# Minibinder mutations against the regulatory protein Spx

The target is regulatory protein Spx from Bacillota.

Target sequence: MELIGYKKCSTCKNIEKLLDQKGLDYHYREIDKETPSVAELKDLHKRSGLDIQKFFNSSGMVYRELNLKDKLKDMDLEEKYKLLASNGMLIKRPILVSKDQVLVGPQVKKFLLGE

Starting binder: GLEAELLAALYDLFNAAGLDAASIAPALEDLAEKDFSPETYRRYIRHIREMRRFMRRAGGMSKKELVDILMSLIAAENDEEFERAYRRFMRRVQ

A model of the two together, with the target as the first chain:
């Protein structure tokens, strides 16, 4: 499994603790240092089954500075992938990637707690 | 529950500030959905409700400064950043 997260994010730190407590092996990937490419984002998005809007870190400062709440509706899907790949701080975290599924944000905690 | 209470408190705070809370609902939900302890949820709710009570005293603050503080509050990555934004607001209105 791969956990994609951000070092300063308390939610991501709590997920690491849950994975460790369950004895699950995982590779940690820093979203800001090893940002997913456009091709990777397309794969993650398809496998998640989620609306692409769920991949945006809506509470983040970069999201606010780019005024994305008003602009995303005018972007096609390819433009959204390019935008997310251009700045890892725009990408929603944590993301848990396994052979069977891709889980994003609150889905990760719910899965690990059996909710 | 506590997540719903935090979200409601955030809506009240942002609307009291003259900001359209509904237009940024995904951002408010993102903060409320974090896996805080019950004690942390209760403290954040208490702080946000206090900020809302003191909002009428925020007139000495520019709109730009007020927005920056409130957006910093919801963008917080951890407890230290949240508390810093809260204290920044309270220093201006107390």
């Amino acid at each position: 499994m791969e956990l994609i997260g951000y070092k300063k994010c308390s939610t991501c730190k709590n997920i690491e603790k849950l994975l460790d407590q369950k004895g699950l092996d995982y590779h940690y990937r820093e979203i800001d240092k090893e940002t997913p490419s456009v091709a990777e984002l397309k794969d993650l998005h398809k496998r998640s089954g989620l609306d692409i809007q769920k991949f945006f870190n809506s509470s983040g400062m970069v999201y606010r500075e780019l005024n994305l709440k008003d602009k995303l509706k005018d972007m096609d899907l390819e433009e959204k992938y390019k935008l997310l790949a251009s700045n890892g701080m725009l990408i929603k975290r944590p993301i848990l990637v396994s052979k069977d599924q891709v889980l994003v944000g609150p889905q990760v905690k719910k899965f690990l707690l059996g909710e | 529950g506590l997540e719903a209470e935090l979200l409601a408190a955030l809506y009240d705070l942002f609307n009291a500030a003259g900001l359209d809370a509904a237009s940024i609902a995904p951002a408010l939900e993102d903060l409320a959905e974090k896996d805080f302890s019950p004690e942390t949820y209760r403290r954040y709710i208490r702080h946000i409700r206090e900020m809302r009570r003191f909002m009428r005293r925020a007139g000495g603050m520019s709109k730009k400064e007020l927005v920056d503080i409130l957006m910093s509050l919801i963008a917080a990555e951890n407890d230290e950043e949240f508390e810093r934004a809260y204290r920044r607001f309270m220093r201006r209105v107390q």

Each effect reported here rests on an interface score from a structure prediction model, so structures and outcomes alike are computed rather than measured.

## Round 1: N78H

Binder Asn78, in a loop, hydrogen-bonds to the backbone of target Lys8. How does histidine fare here?

Result: Predicted binding is weaker, and Asn78 stays. The binder cannot be placed reliably; perhaps the ring fails to reproduce the amide's hydrogen-bond geometry.

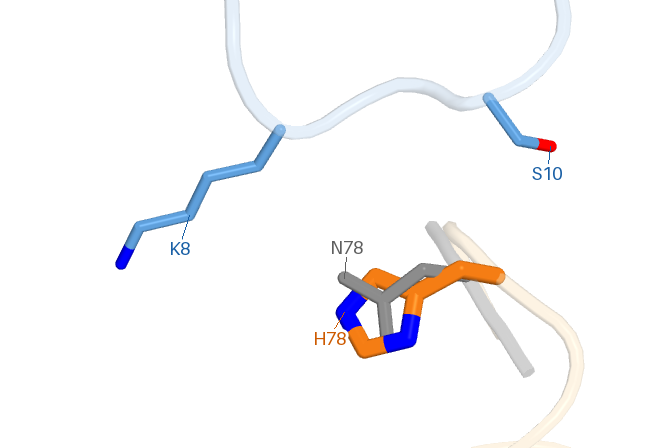
N78H near target Lys8 and Ser10, with the old side chain gray, the new one orange and target residues blue. Each close-up shows one of several predicted models, with close polar atoms joined by dashes; the text follows the consensus of the predictions, so the two can differ.

## Round 2: L31F

Leu31, in binder helix 2, has no consistent contact with the target. What does phenylalanine do?

Result: The variant ranks far higher and becomes the parent sequence. Phe31 only grazes target Ser59, so the benefit is probably indirect. Binder Glu33 gains a salt bridge to target Lys92 and contact with target Pro106. Target Ser59 gains a hydrogen bond from the backbone of binder Ile74 and loses its packing against binder Ala27.

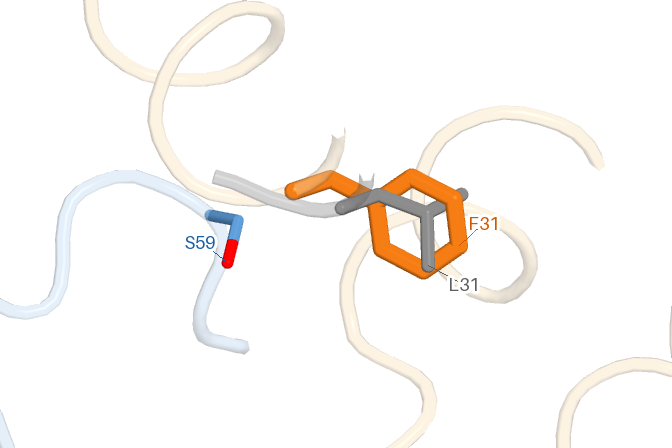
L31F beside target Ser59.

## Round 3: A75L

Ala75, in binder helix 4, rests against target Gly60 and Met61. What follows from a change to leucine?

Result: The mutation is computed to be very unfavorable, and Ala75 stays. No dependable binding arrangement emerges, suggesting that this spot has room for a methyl group but not a branched chain.

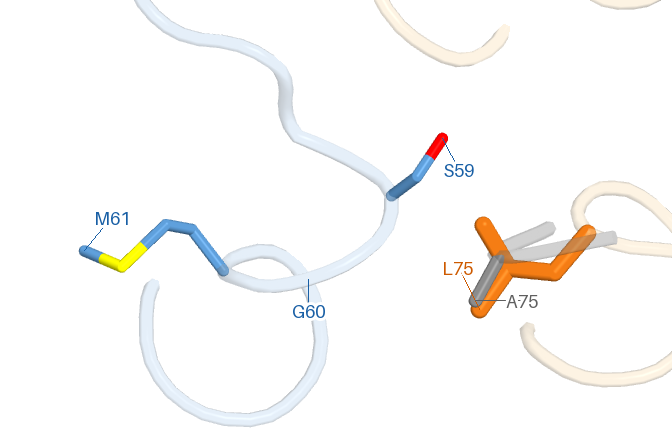
A75L with target Ser59, Gly60 and Met61.

## Round 4: K34R

Binder loop residue Lys34 brushes target Thr11 and Ser59. How does arginine compare?

Result: The mutation is predicted to be harmless but no real improvement, so Lys34 stays. Arg34 hydrogen-bonds to target Ser59 and, through its backbone, to target Thr11, while binder Asp30 gains a bond to the backbone of target Ser58. These bonds may merely replace bonds to water.

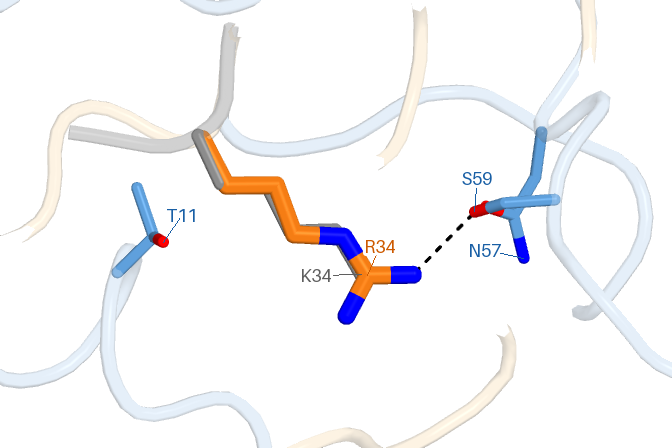
K34R with target Thr11, Asn57 and Ser59.

## Round 5: A27H, D30H and M71W

In binder helix 2, Ala27 skims target Ser58 and Ser59, while Asp30 hydrogen-bonds to target Ser59 and forms a salt bridge with target Lys92. Met71, in binder helix 4, lies against target Arg64. What happens with two histidines and a tryptophan?

Result: Predicted binding is much weaker, and the parent sequence is unchanged. The binder's placement becomes uncertain. Crowding or the lost charge could be responsible, but this round cannot separate the mutations.

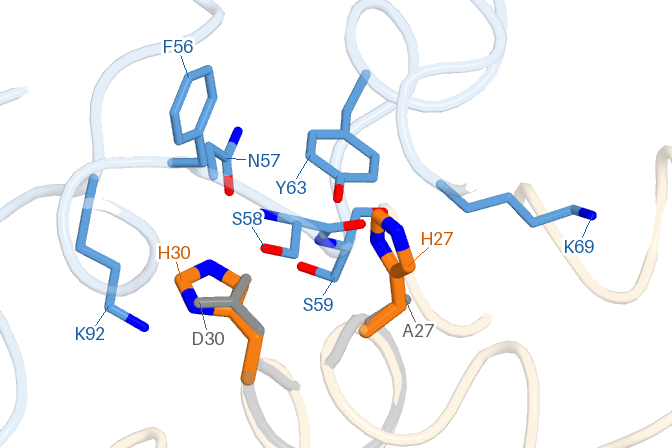
D30H and A27H overlaid on the earlier pose, near target Ser58, Ser59, Lys69 and Lys92.

## Round 6: F31S

Binder Phe31 makes only glancing contact with target Ser59. How does a small, polar serine compare?

Result: The two rank about equally, and Phe31 is kept. Ser31 also grazes target Ser59. Binder Lys34 gains a hydrogen bond to that target serine, binder Ile74 loses its own, and binder Glu77 loses contact with target Lys8. The gain in round 2 may therefore owe more to removing leucine than to adding a ring, though the contacts do not show why.

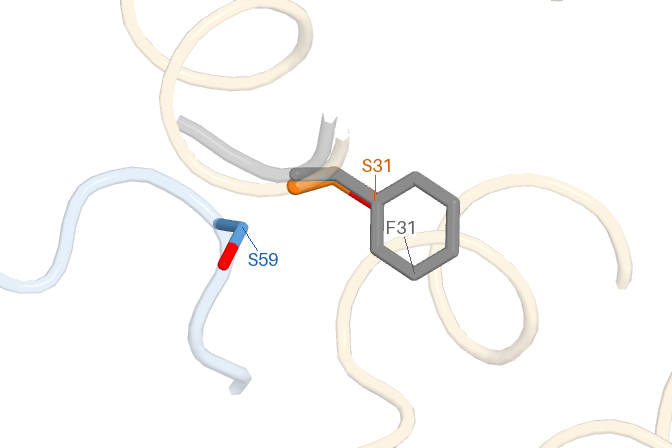
F31S beside target Ser59.

## Round 7: D30T

Binder Asp30 hydrogen-bonds to the backbone and side chain of target Ser59 and pairs with target Lys92. What is the effect of threonine?

Result: The variant is far inferior by the score, so Asp30 stays. The model finds no trustworthy placement, plausibly because a neutral hydroxyl cannot replace a carboxylate that supplies both hydrogen bonds and charge.

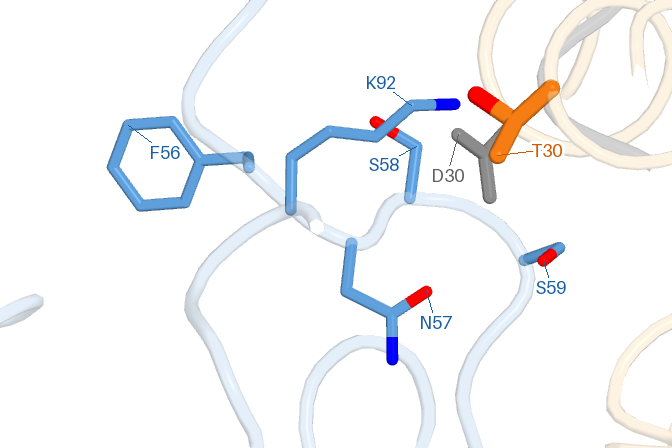
D30T overlaid on the earlier pose, near target Ser58, Ser59 and Lys92.

## Round 8: E33D

Glu33, in binder helix 2, forms a salt bridge with target Lys92 and lies against target Pro106. How does aspartate perform?

Result: It ranks far lower, and Glu33 stays. The modelled complex is unreliable. Since the charge is unchanged, glutamate's extra reach or greater helix propensity probably matters.

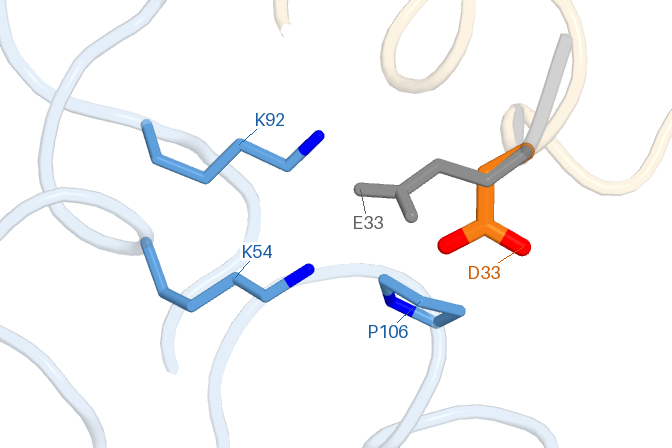
E33D overlaid on the earlier pose, with target Lys54, Lys92 and Pro106.

## Round 9: M71F

Binder Met71 leans on target Arg64. What does phenylalanine do in its place?

Result: Predicted binding is stronger, and M71F joins the parent sequence. Phe71 contacts the same arginine, and its flat, rigid ring may suit the guanidinium group better than flexible methionine does.

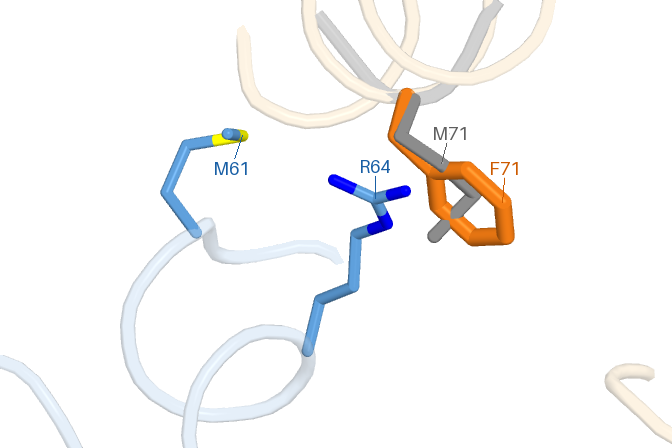
M71F with target Met61 and Arg64.

## Round 10: E33P

Binder Glu33 still meets target Lys92 and Pro106. What if it becomes proline?

Result: The mutation is predicted to be very harmful and is dropped. Pro33 has no lasting target contact, the binder shifts, and its Glu77 loses contact with target Lys8. Proline removes the charge and probably distorts helix 2 as well.

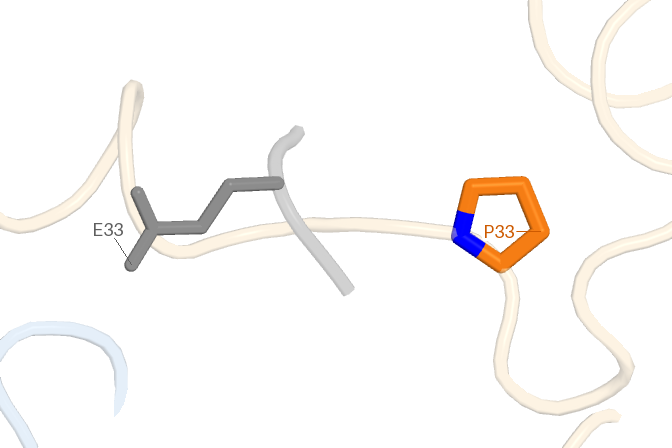
E33P with the old binder overlaid on the new pose and no target residue close enough to draw.

## Round 11: E33K

How does lysine compare with binder Glu33 beside target Lys92 and Pro106?

Result: Lysine is computed to be strongly unfavorable, and Glu33 remains. The binder has no settled position, possibly because a salt bridge gives way to repulsion from target Lys92.

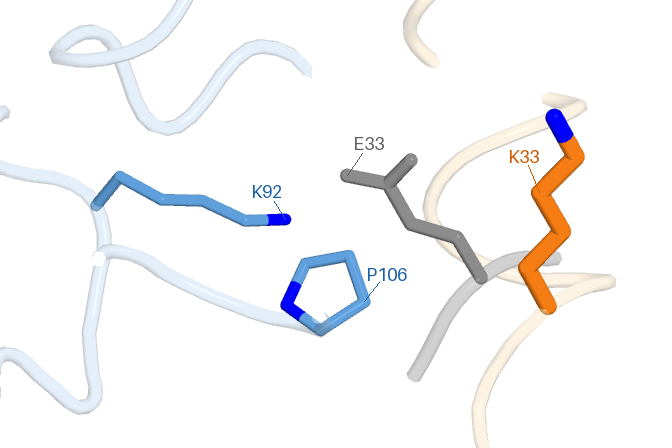
E33K with target Lys92 and Pro106.

## Round 12: D30A, A75E and E77K

Binder Asp30 engages target Ser58, Ser59 and Lys92, and binder Ala75 meets target Gly60 and Met61. Binder loop residue Glu77 touches target Tyr6 and Lys8, shares a backbone hydrogen bond with target Ser10 and pairs with target Arg93. What do the three mutations do together?

Result: The variant ranks far lower, leaving the parent sequence unchanged. Its contacts cannot be assigned reliably. Lost salt bridges and crowding at binder position 75 are plausible causes, but none is isolated.

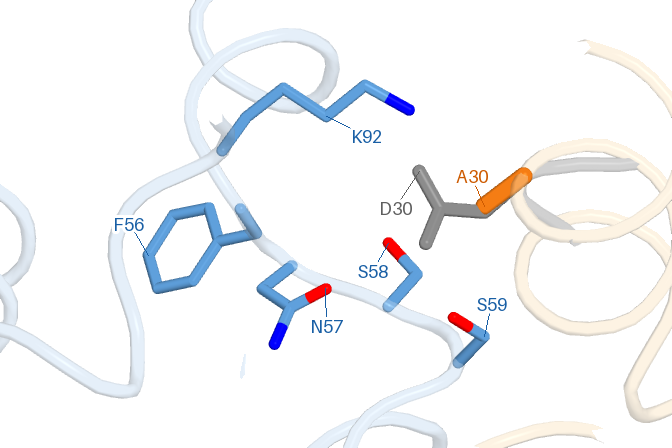
D30A overlaid on the earlier pose, near target Ser58, Ser59 and Lys92.

## Round 13: I74F

Ile74, in binder helix 4, hydrogen-bonds through its backbone to target Ser59. How does phenylalanine fare?

Result: Predicted binding is far weaker, so Ile74 stays. Phe74 presses against target Ser59 without that bond. Binder Lys34 loses its backbone bond to target Thr11, and binder Ala75 loses contact with target Gly60, suggesting that the ring wedges the surfaces apart.

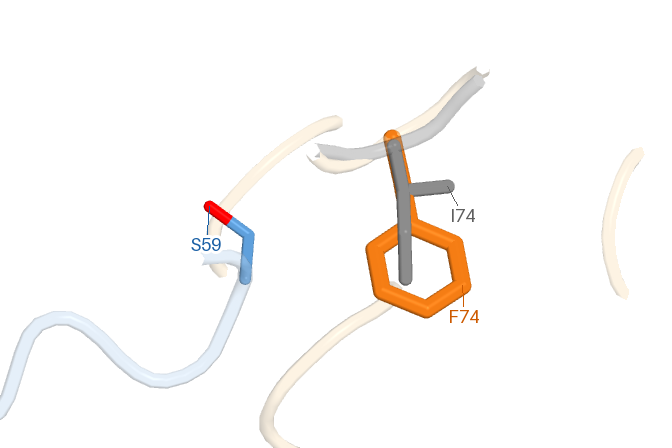
I74F beside target Ser59.

## Round 14: K34R, I45L and V67E

The backbone of binder Lys34 bonds to target Thr11. Ile45, in binder helix 3, has no regular target contact, and Val67, in binder helix 4, just reaches target Arg64. What is the combined effect of these mutations?

Result: The variant is superior by the score, and all three enter the parent sequence. Arg34 hydrogen-bonds to target Ser59, Leu45 stays out of the interface, and Glu67 forms a salt bridge with target Arg64. Because K34R alone makes little difference in round 4, the bridge is a plausible contributor, but no variant isolates it.

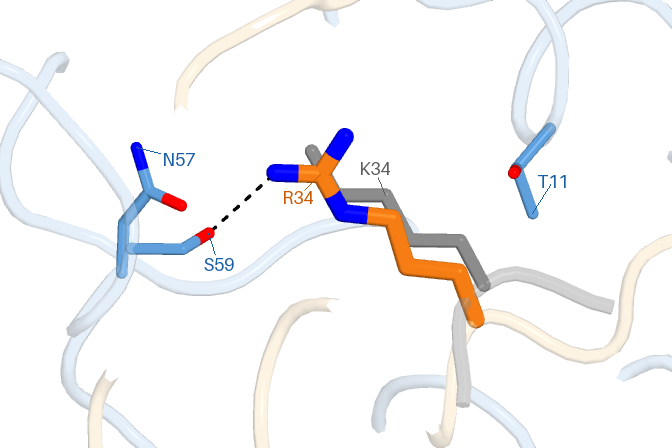
K34R with target Thr11, Asn57 and Ser59.

## Round 15: E77Q

Binder Glu77 contacts target Tyr6, Lys8 and Ser10 and forms a salt bridge with target Arg93. How does glutamine compare?

Result: It ranks lower, and Glu77 stays. Gln77 keeps the contacts with target Tyr6 and Ser10, loses target Lys8 and makes only a hydrogen bond to target Arg93. The missing charge is the likely cost.

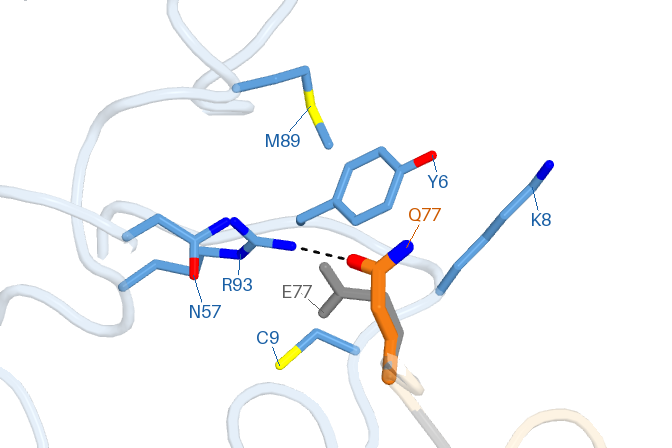
E77Q among target residues including Tyr6, Lys8 and Arg93.

## Round 16: E67R

Binder Glu67 pairs with target Arg64. What happens when it becomes arginine?

Result: The mutation is predicted to be harmful, and Glu67 is kept. Binder Arg67 places a positive charge near target Arg64, probably trading attraction for repulsion.

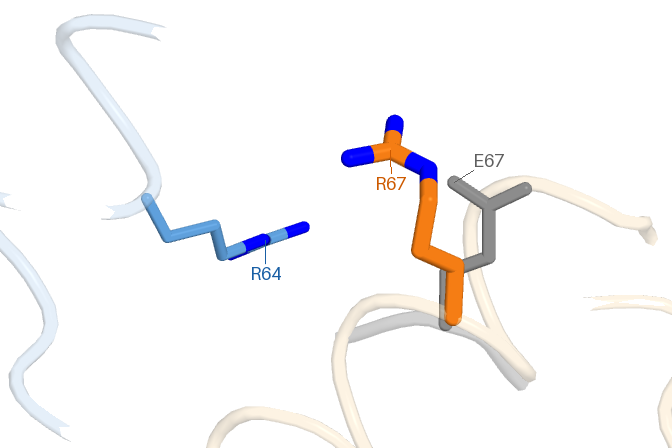
E67R beside target Arg64.

## The resulting design and what Spx wants from a binder

The best design comes from round 14. It carries L31F, K34R, I45L, V67E and M71F and ranks far above the start, with a confidently predicted interface.

Final binder: GLEAELLAALYDLFNAAGLDAASIAPALEDFAERDFSPETYRRYLRHIREMRRFMRRAGGMSKKELEDILFSLIAAENDEEFERAYRRFMRRVQ

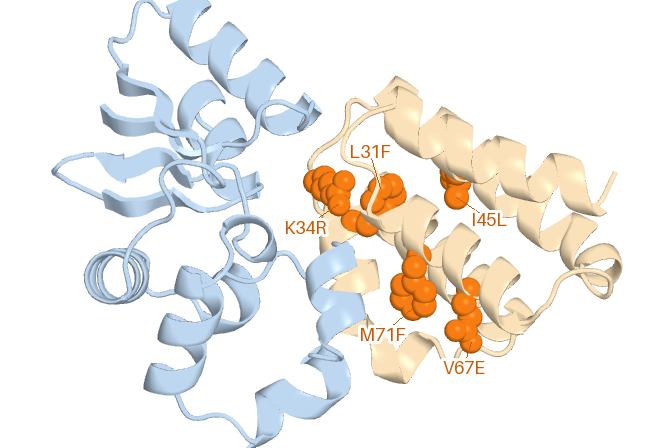
The final complex, with the target pale blue, the binder pale orange and side chains that differ from the start as orange spheres.

The predictions favor acidic binder residues facing the target's basic ones: Asp30 at target Ser59 and Lys92, Glu33 at target Lys54 and Lys92, and Glu77 at target Arg93. Around target Arg64, they favor the ring of binder Phe71, alongside salt bridges from binder Glu67 and the untested Asp68.

Against target Ser59 through Met61, the binder's Ile74 and small Ala75 are preferred to the bulkier replacements tried, and binder Asn78 suits the backbone of target Lys8 better than histidine. Binder position 31 accepts phenylalanine or serine in preference to leucine, and position 34 accepts lysine or arginine.

The predictions argue against neutralizing or reversing the binder's tested acidic contacts, shortening its Glu33 or placing proline there, and adding bulk at its positions 74 and 75.